# Editing a minibinder against a Methylococcaceae 6-phosphogluconolactonase

The site on this 6-phosphogluconolactonase from Methylococcaceae posed a problem of mixed chemistry. Aromatic rings, prolines and aliphatic side chains lay beside an acidic residue and exposed backbone, so a binder had to cover a greasy surface without stranding polar groups. All the structures here, and every gain, loss or lack of change, were computed rather than measured.

Target sequence: MSERELFIAGDADDLAREAAVRFLDAAQKSIAERGRCAVALSGGSTPKRLYRLLAQPPYLYAVEWSKVFMFFADERFVPHDDPDSTMLLARETLFDHVPLPPANLFPMPTVGLAPEQAAAEYAATLAEFFAAPLPRFDLILLGMGPDGHTASLFPGFPDYPGSVAAVHGSPKPPPTRLTLTLDAINQAERILFLVTGADKAETLRAVFADPAPTADSLPAARIKAAGTAWLVDPEAGSALI

Starting design, a 75-residue minibinder: SFLEELKEILKENGFDPDESHYDKVLYLIVQAEIREKGLGLEEIEEFPEKVEENPEEFREEAREKVEEYKREEGR

This is the structural model for those sequences.
């Protein structure tokens, strides 16, 4: 079995509390060591609970928001006011409620350009911010689908070069996505997987049973940064006991 | 109360006291206390109540942080 770090929470709220504690720890250590914390966010119902909690005491006050820089792990290629936008989700649950400087917010561009141009533009933004061809995020928040996808890296899709890619033909609508690449994600200092629901249980077992993932493995199994932790609810973790 | 006192300081500095600036200034106060004293999470969670119970203790810091907030807002 893989030696992936696993935390099985008591419920979804306990999962969000554990994630908030780990978010704060990552922010505090990254700021102490590097003067900032660069975070890549994901959408979905599980990260939403975390974002709401971070917008409340004690995390609202404890996080040094002026030194937090917000990026995205992926995005639906729709306007940022669309219900499917991860930027909209994060704005409504977190960014509007904490003192994050507007200059510290780096959404993926989705309007007025082709998806490939948007991916290239975001890659250039990352390269400038990190002063390197691949970003080195201090923290990436990821989910996992029942199919084992993470970010917008889907089973059976190609490996993308560089740091950011346009994805076409996503199995779930909307079909066009922007995503950090596998290589960019695997540069991260820390990765937190946030996974809830019984429909993830067998897939999570398959991920944890894959100690040496290959190009044919589930995308979530191919996340192998040393600082990766899996936070799951009891239903998602039910096949791992 | 500290809320009323902070509303007055905000008004003196050109902010609409009916807008929600309280949490942002309180954030600046708490951040300063963390840097100076190393507050733990329980102390941070209780801090809004502590400030309301001891408004005189925090009055001067509140004025300083409203000035800081003013600069951050581009005023």

The binder faced the target with its second helix, which supplied Leu26, Tyr27, Val30 and Gln31, and its third, which supplied Leu41, Ile44, Glu45 and Pro48. Each trial was built on and compared with the working design, the best sequence up to that point.

## Trial 1: p.Tyr27Lys

Binder Tyr27 lay against target Tyr61, Trp65 and Pro99 and hydrogen-bonded to the backbone of Val63 and Trp65. The edit replaced it with lysine, and what followed was a large impairment of predicted binding. The variant could not be placed reliably on the target. A flexible, charged chain was probably a poor substitute for a flat ring with a firmly positioned hydroxyl.

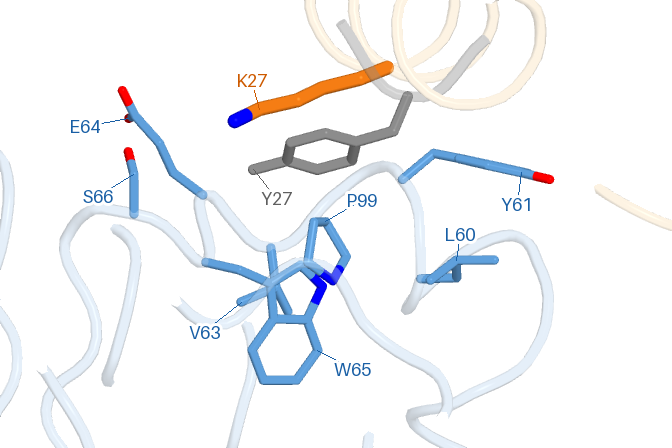
The p.Tyr27Lys edit near target Tyr61, Val63, Trp65 and Pro99, with the old side chain gray, the new one orange and target residues blue. In every panel, a dashed line is a polar contact in that particular model; the text goes by what most predictions agree on, which may be fewer bonds.

## Trial 2: p.Leu26Met

Binder Leu26 rested on target Tyr61. Putting methionine there left the modelled interaction about as strong as before, and the edit was not kept. Met26 still met Tyr61, but the pose shifted. Binder Asp23, Tyr27 and Val30 gained contact with target Tyr61, Glu64 and Ala62, respectively, while Tyr27 lost its backbone hydrogen bonds and its contact with Trp65. Gains and losses may have cancelled.

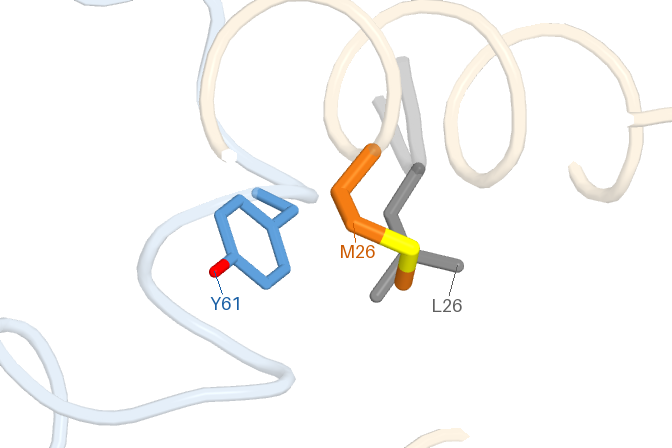
The p.Leu26Met edit beside target Tyr61, with the old binder laid onto the new pose.

## Trial 3: p.Leu26Ile and p.Tyr27His

These edits altered binder Leu26, beside target Tyr61, and Tyr27, which reached on to Trp65, Pro99 and the backbone. The pair was predicted to be detrimental to binding, and no trustworthy pose emerged. Histidine is aromatic but shorter than tyrosine and may have fallen short of the backbone, although branched Ile26 could have shared the blame.

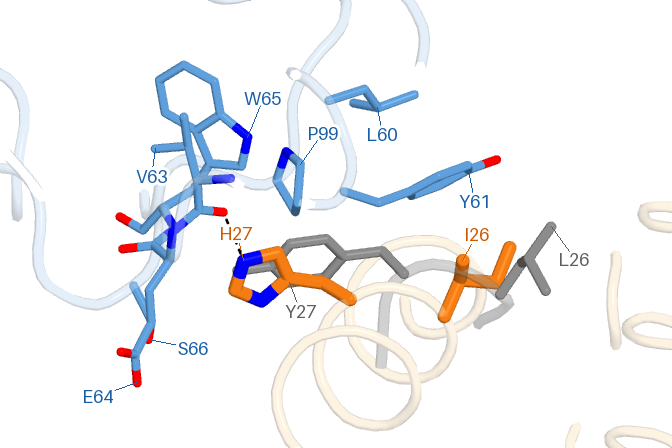
The p.Leu26Ile and p.Tyr27His edits near target Tyr61, Val63, Trp65 and Pro99.

## Trial 4: p.Leu26Lys and p.Pro48Val

Binder Leu26 and Pro48 touched target Tyr61 from different helices. With lysine and valine in their places, the binder was expected to be far tighter, and it became the working design.

Both new residues still contacted Tyr61. Binder Ile34 now reached that ring too, and Leu41 gained target Tyr59. Lysine can lay its methylenes against a ring while leaving its charge in water, and valine restores a backbone NH that proline lacks. Either might have helped the helices settle, but their contributions were not separated.

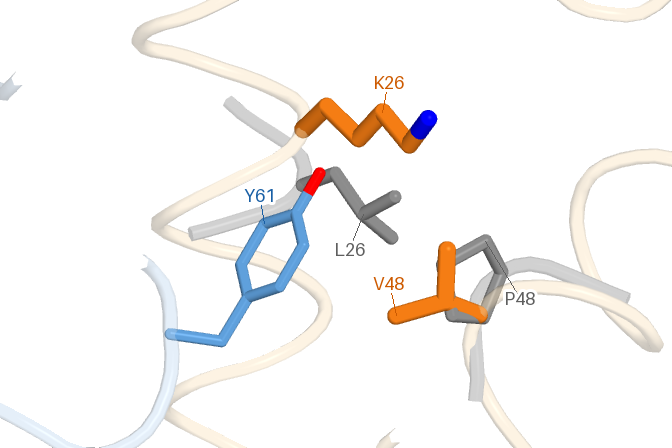
The p.Leu26Lys and p.Pro48Val edits around target Tyr61.

## Trial 5: p.Tyr27Trp and p.Val30Ala

Binder Tyr27, with its ring contacts and backbone hydrogen bonds, became tryptophan, and Val30, which leaned on target Tyr61, became alanine. Computed binding fell steeply, and the complex had no dependable arrangement. The bulkier indole lacks tyrosine's hydroxyl and alanine offers less surface to Tyr61, so either edit could have been responsible.

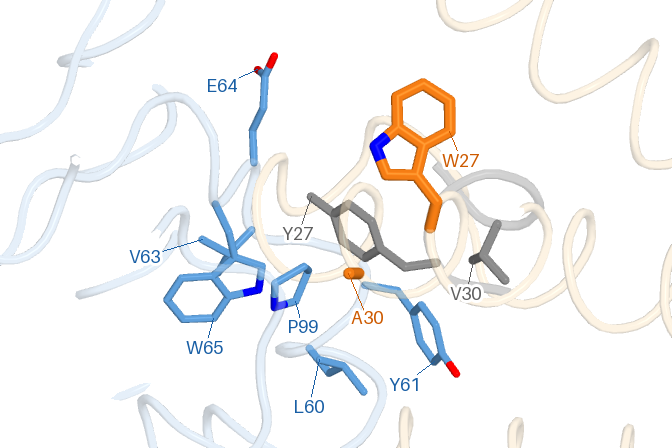
The p.Tyr27Trp and p.Val30Ala edits near target Tyr61, Trp65 and Pro99, with the variant laid onto the earlier pose.

## Trial 6: p.His21Asp and p.Ile34Val

Binder His21 had no consistent contact with the target, whereas Ile34 lay against target Tyr61. Together the edits strengthened the predicted interaction, and both were carried forward.

Asp21 also stayed clear of the target, Val34 only grazed Tyr61 and Ala62, and binder Gln31 gained contact with target Glu64. These contacts did not readily explain the gain. The smaller valine may have eased the fit, or aspartate may have stabilized the start of its helix.

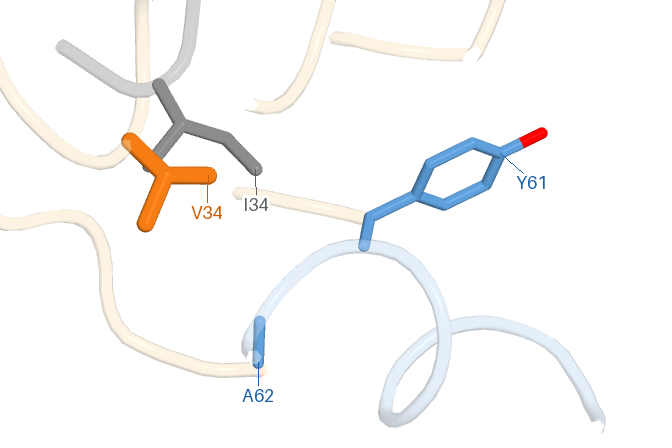
The p.Ile34Val edit beside target Tyr61 and Ala62.

## Trial 7: p.Ala32Ser

Binder Ala32 sat in the second helix without a lasting target contact. Serine there was predicted to be neutral for binding and was not adopted. Ser32 made no lasting contact either, so its hydroxyl presumably had nothing on the target to work with.

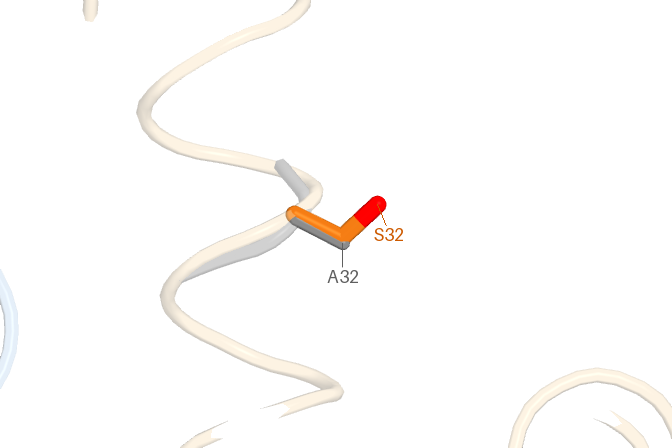
The p.Ala32Ser edit, with no target residue close enough to be drawn.

## Trial 8: p.Leu41Phe

Binder Leu41 nestled among target Leu24, Pro58 and Tyr59. With phenylalanine, the binder came out far looser than the working design in the prediction. Phe41 kept Pro58 and Tyr59 but lost Leu24. The rigid, flat ring apparently could not follow a contour that suited branched leucine, despite being hydrophobic.

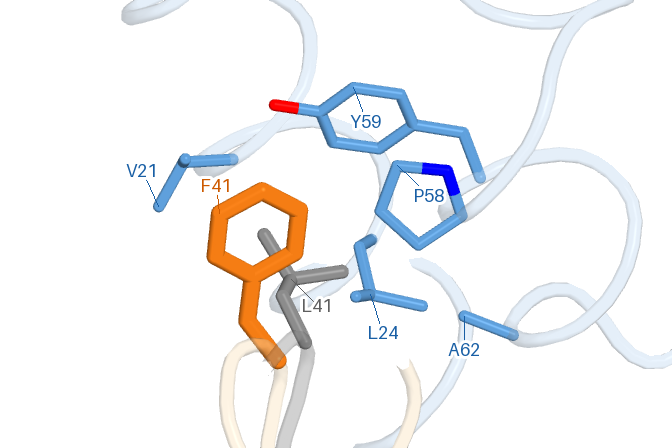
The p.Leu41Phe edit among target Leu24, Pro58 and Tyr59.

## Trial 9: p.Gln31Asn

Binder Gln31 hydrogen-bonded to the backbone of target Tyr61 and Val63 and rested against Glu64. It was shortened to asparagine, and the predicted result was enhanced binding, so Asn31 entered the working design. It kept the same backbone partners while giving up the Glu64 contact. With one fewer rotatable bond, the shorter amide plausibly paid less to hold its position.

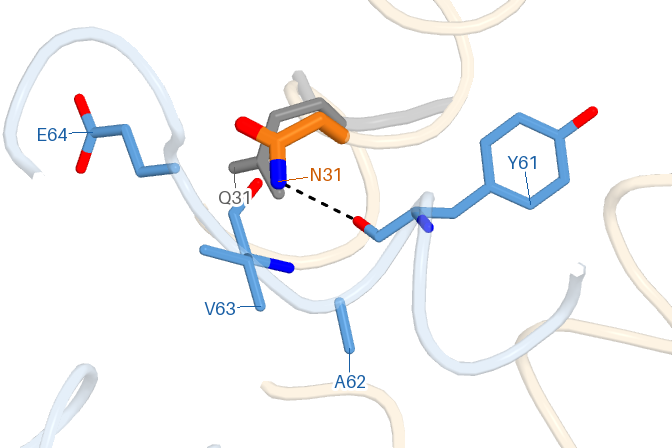
The p.Gln31Asn edit beside target Tyr61, Val63 and Glu64.

## Trial 10: p.Arg35Glu

In the working design, binder Arg35 lay along target Glu64 and formed a salt bridge with it. Reversing the charge weakened the modelled interaction, and arginine stayed. Glu35 still touched Glu64, but now brought like charges together. Trading attraction for repulsion was the likely cost.

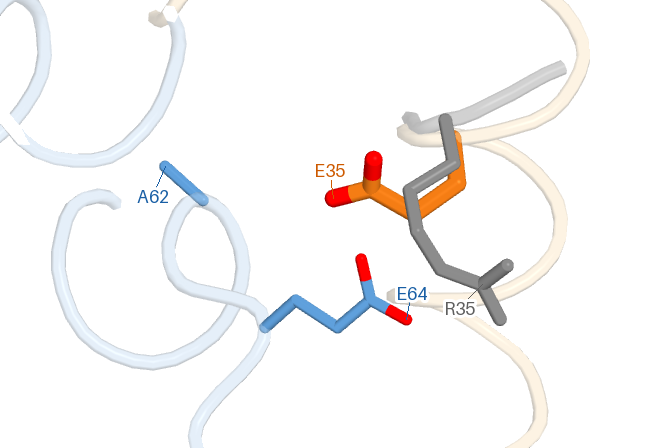
The p.Arg35Glu edit near target Ala62 and Glu64.

## Trial 11: p.Leu41Tyr and p.Val48Met

Binder Leu41 touched target Leu24, Pro58 and Tyr59, and Val48 touched Tyr61. Enlarging both was predicted to be strongly detrimental. Met48 kept Tyr61 and added target Pro57, while Tyr41 lost Leu24 just as phenylalanine had. That repetition suggested a poor fit for rings at position 41, though methionine's own effect remained unknown.

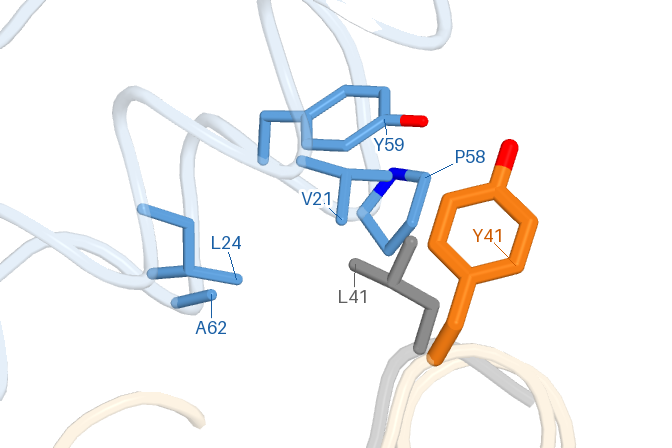
The p.Leu41Tyr edit among target Leu24, Pro58 and Tyr59.

## Trial 12: p.Val34Leu and p.Glu45Phe

Binder Val34 skimmed target Tyr61 and Ala62, and Glu45 rested on Pro58. With leucine and phenylalanine, the binder was expected to be much looser than the working design. No convincing pose was found, leaving no contacts to interpret. Added bulk at either position might have kept the helices from seating.

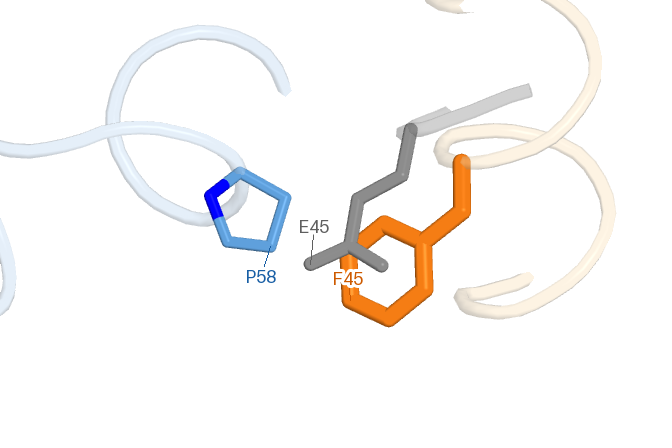
The p.Glu45Phe edit beside target Pro58, with the variant laid onto the earlier pose.

## Trial 13: p.Lys26Leu and p.Tyr27Phe

By now binder Lys26 only brushed target Tyr61, while Tyr27 touched Leu60, Tyr61, Trp65 and Pro99 and bonded to the backbone of Val63 and Trp65. Restoring leucine and removing the tyrosine hydroxyl severely impaired predicted binding, leaving the binder's placement uncertain. Leu26 had been compatible with a defined pose at the start, so suspicion fell on the missing hydroxyl, but the phenylalanine was never tested alone.

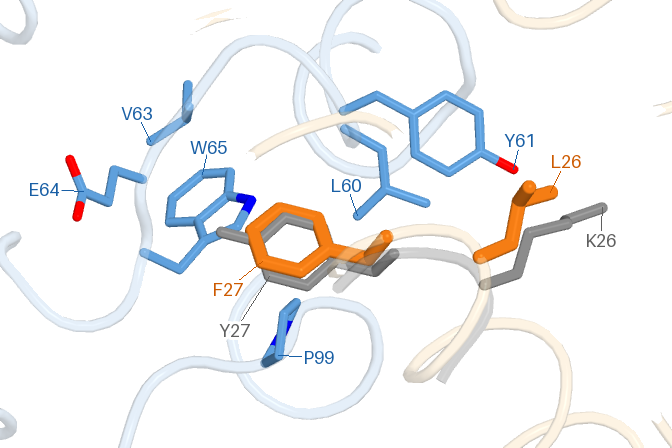
The p.Lys26Leu and p.Tyr27Phe edits near target Tyr61, Val63, Trp65 and Pro99.

## Trial 14: p.Val30Asp and p.Glu45Tyr

Binder Val30 covered part of target Tyr61, and Glu45 lay against Pro58. These edits greatly weakened the computed interaction, and the variant had no reliable pose. Pressing a carboxylate against an aromatic ring would strip it of water with little return. A ring at position 45 may also have been unwelcome, though here too it came with a second edit.

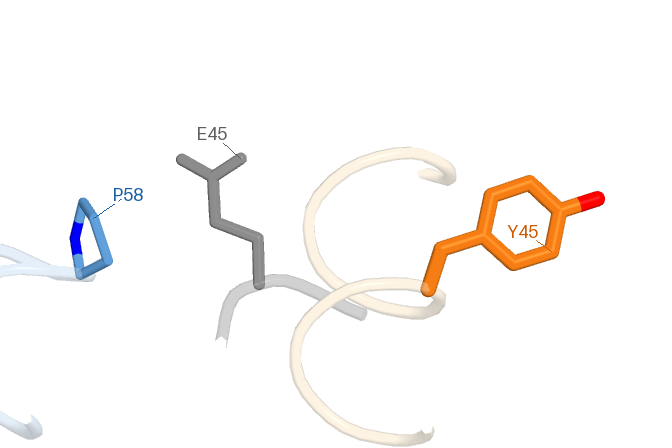
The p.Glu45Tyr edit beside target Pro58, with the variant laid onto the earlier pose.

## Trial 15: p.Arg35Glu and p.Ile44Val

Binder Arg35 paired with target Glu64, and Ile44 spanned Pro58, Tyr61 and Ala62. The combination was predicted to be highly detrimental. Glu35 again faced a like charge, and Val44 no longer reached Ala62. Because the loss exceeded that from p.Arg35Glu alone, isoleucine's extra carbon probably filled useful space.

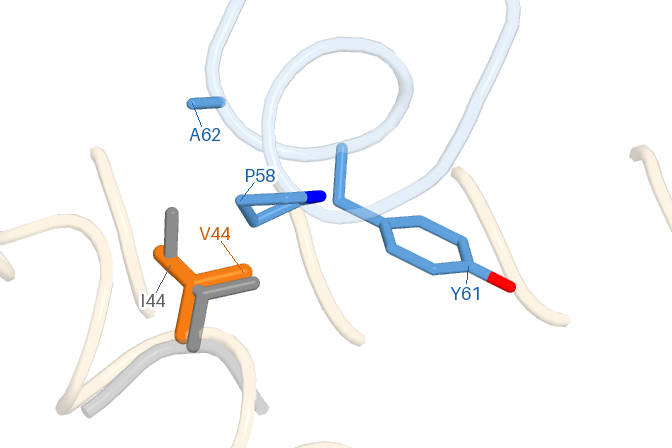
The p.Ile44Val edit beside target Pro58, Tyr61 and Ala62.

## Trial 16: p.Asn31Gln and p.Val34Ala

Binder Asn31 bonded to the backbone of target Tyr61 and Val63, and Val34 lightly touched Tyr61 and Ala62. With glutamine and alanine, the modelled binder was far looser than the working design. Gln31 kept Val63 and regained Glu64 but lost the Tyr61 hydrogen bond, and Ala34 made no persistent contact. Undoing the gain from asparagine probably explained part of the drop, and shrinking position 34 may have added to it.

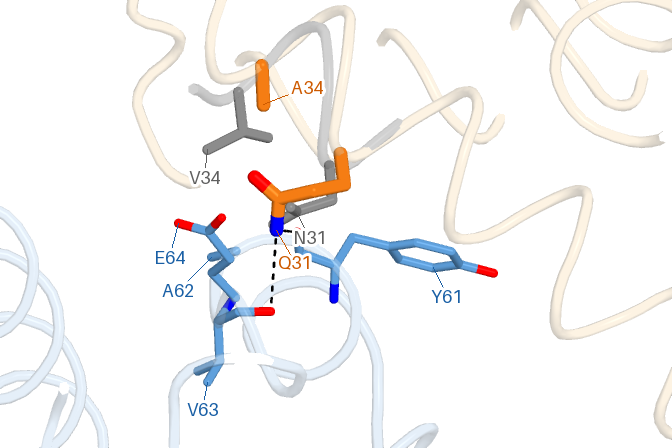
The p.Asn31Gln and p.Val34Ala edits near target Tyr61, Ala62, Val63 and Glu64.

## The final design and what the target wanted

The best design came from trial 9 and carried p.His21Asp, p.Leu26Lys, p.Gln31Asn, p.Ile34Val and p.Pro48Val. It was predicted to bind far better than the start, through a confidently modelled interface.

Final sequence: SFLEELKEILKENGFDPDESDYDKVKYLIVNAEVREKGLGLEEIEEFVEKVEENPEEFREEAREKVEEYKREEGR

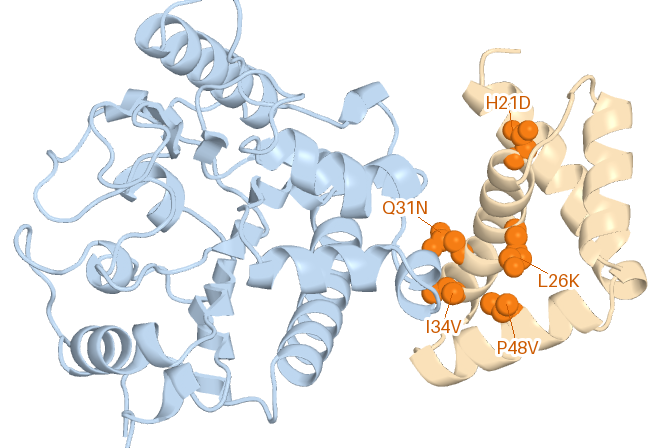
The final complex, with the target pale blue, the binder pale orange and side chains that differ from the start as orange spheres.

The predictions favored surrounding target Tyr61 with aliphatic side chains, here binder Val30, Ile44 and Val48, and fitting a leucine at position 41 against target Leu24, Pro58 and Tyr59. For the polar groups, they favored binder Tyr27 bonding to the backbone of target Val63 and Trp65, a short amide at position 31 for the backbone of Tyr61 and Val63, and arginine at position 35 opposite Glu64. Binder Glu45 remained against target Pro58, and Asp21, Lys26 and Val34 were favored only as members of pairs.

The predictions argued against replacing binder Tyr27, putting a ring at position 41, placing an acid at 35 or shortening Ile44. More tentatively, since these edits never came alone, they discouraged a smaller or charged residue at 30, alanine or leucine at 34, and aromatics at 45.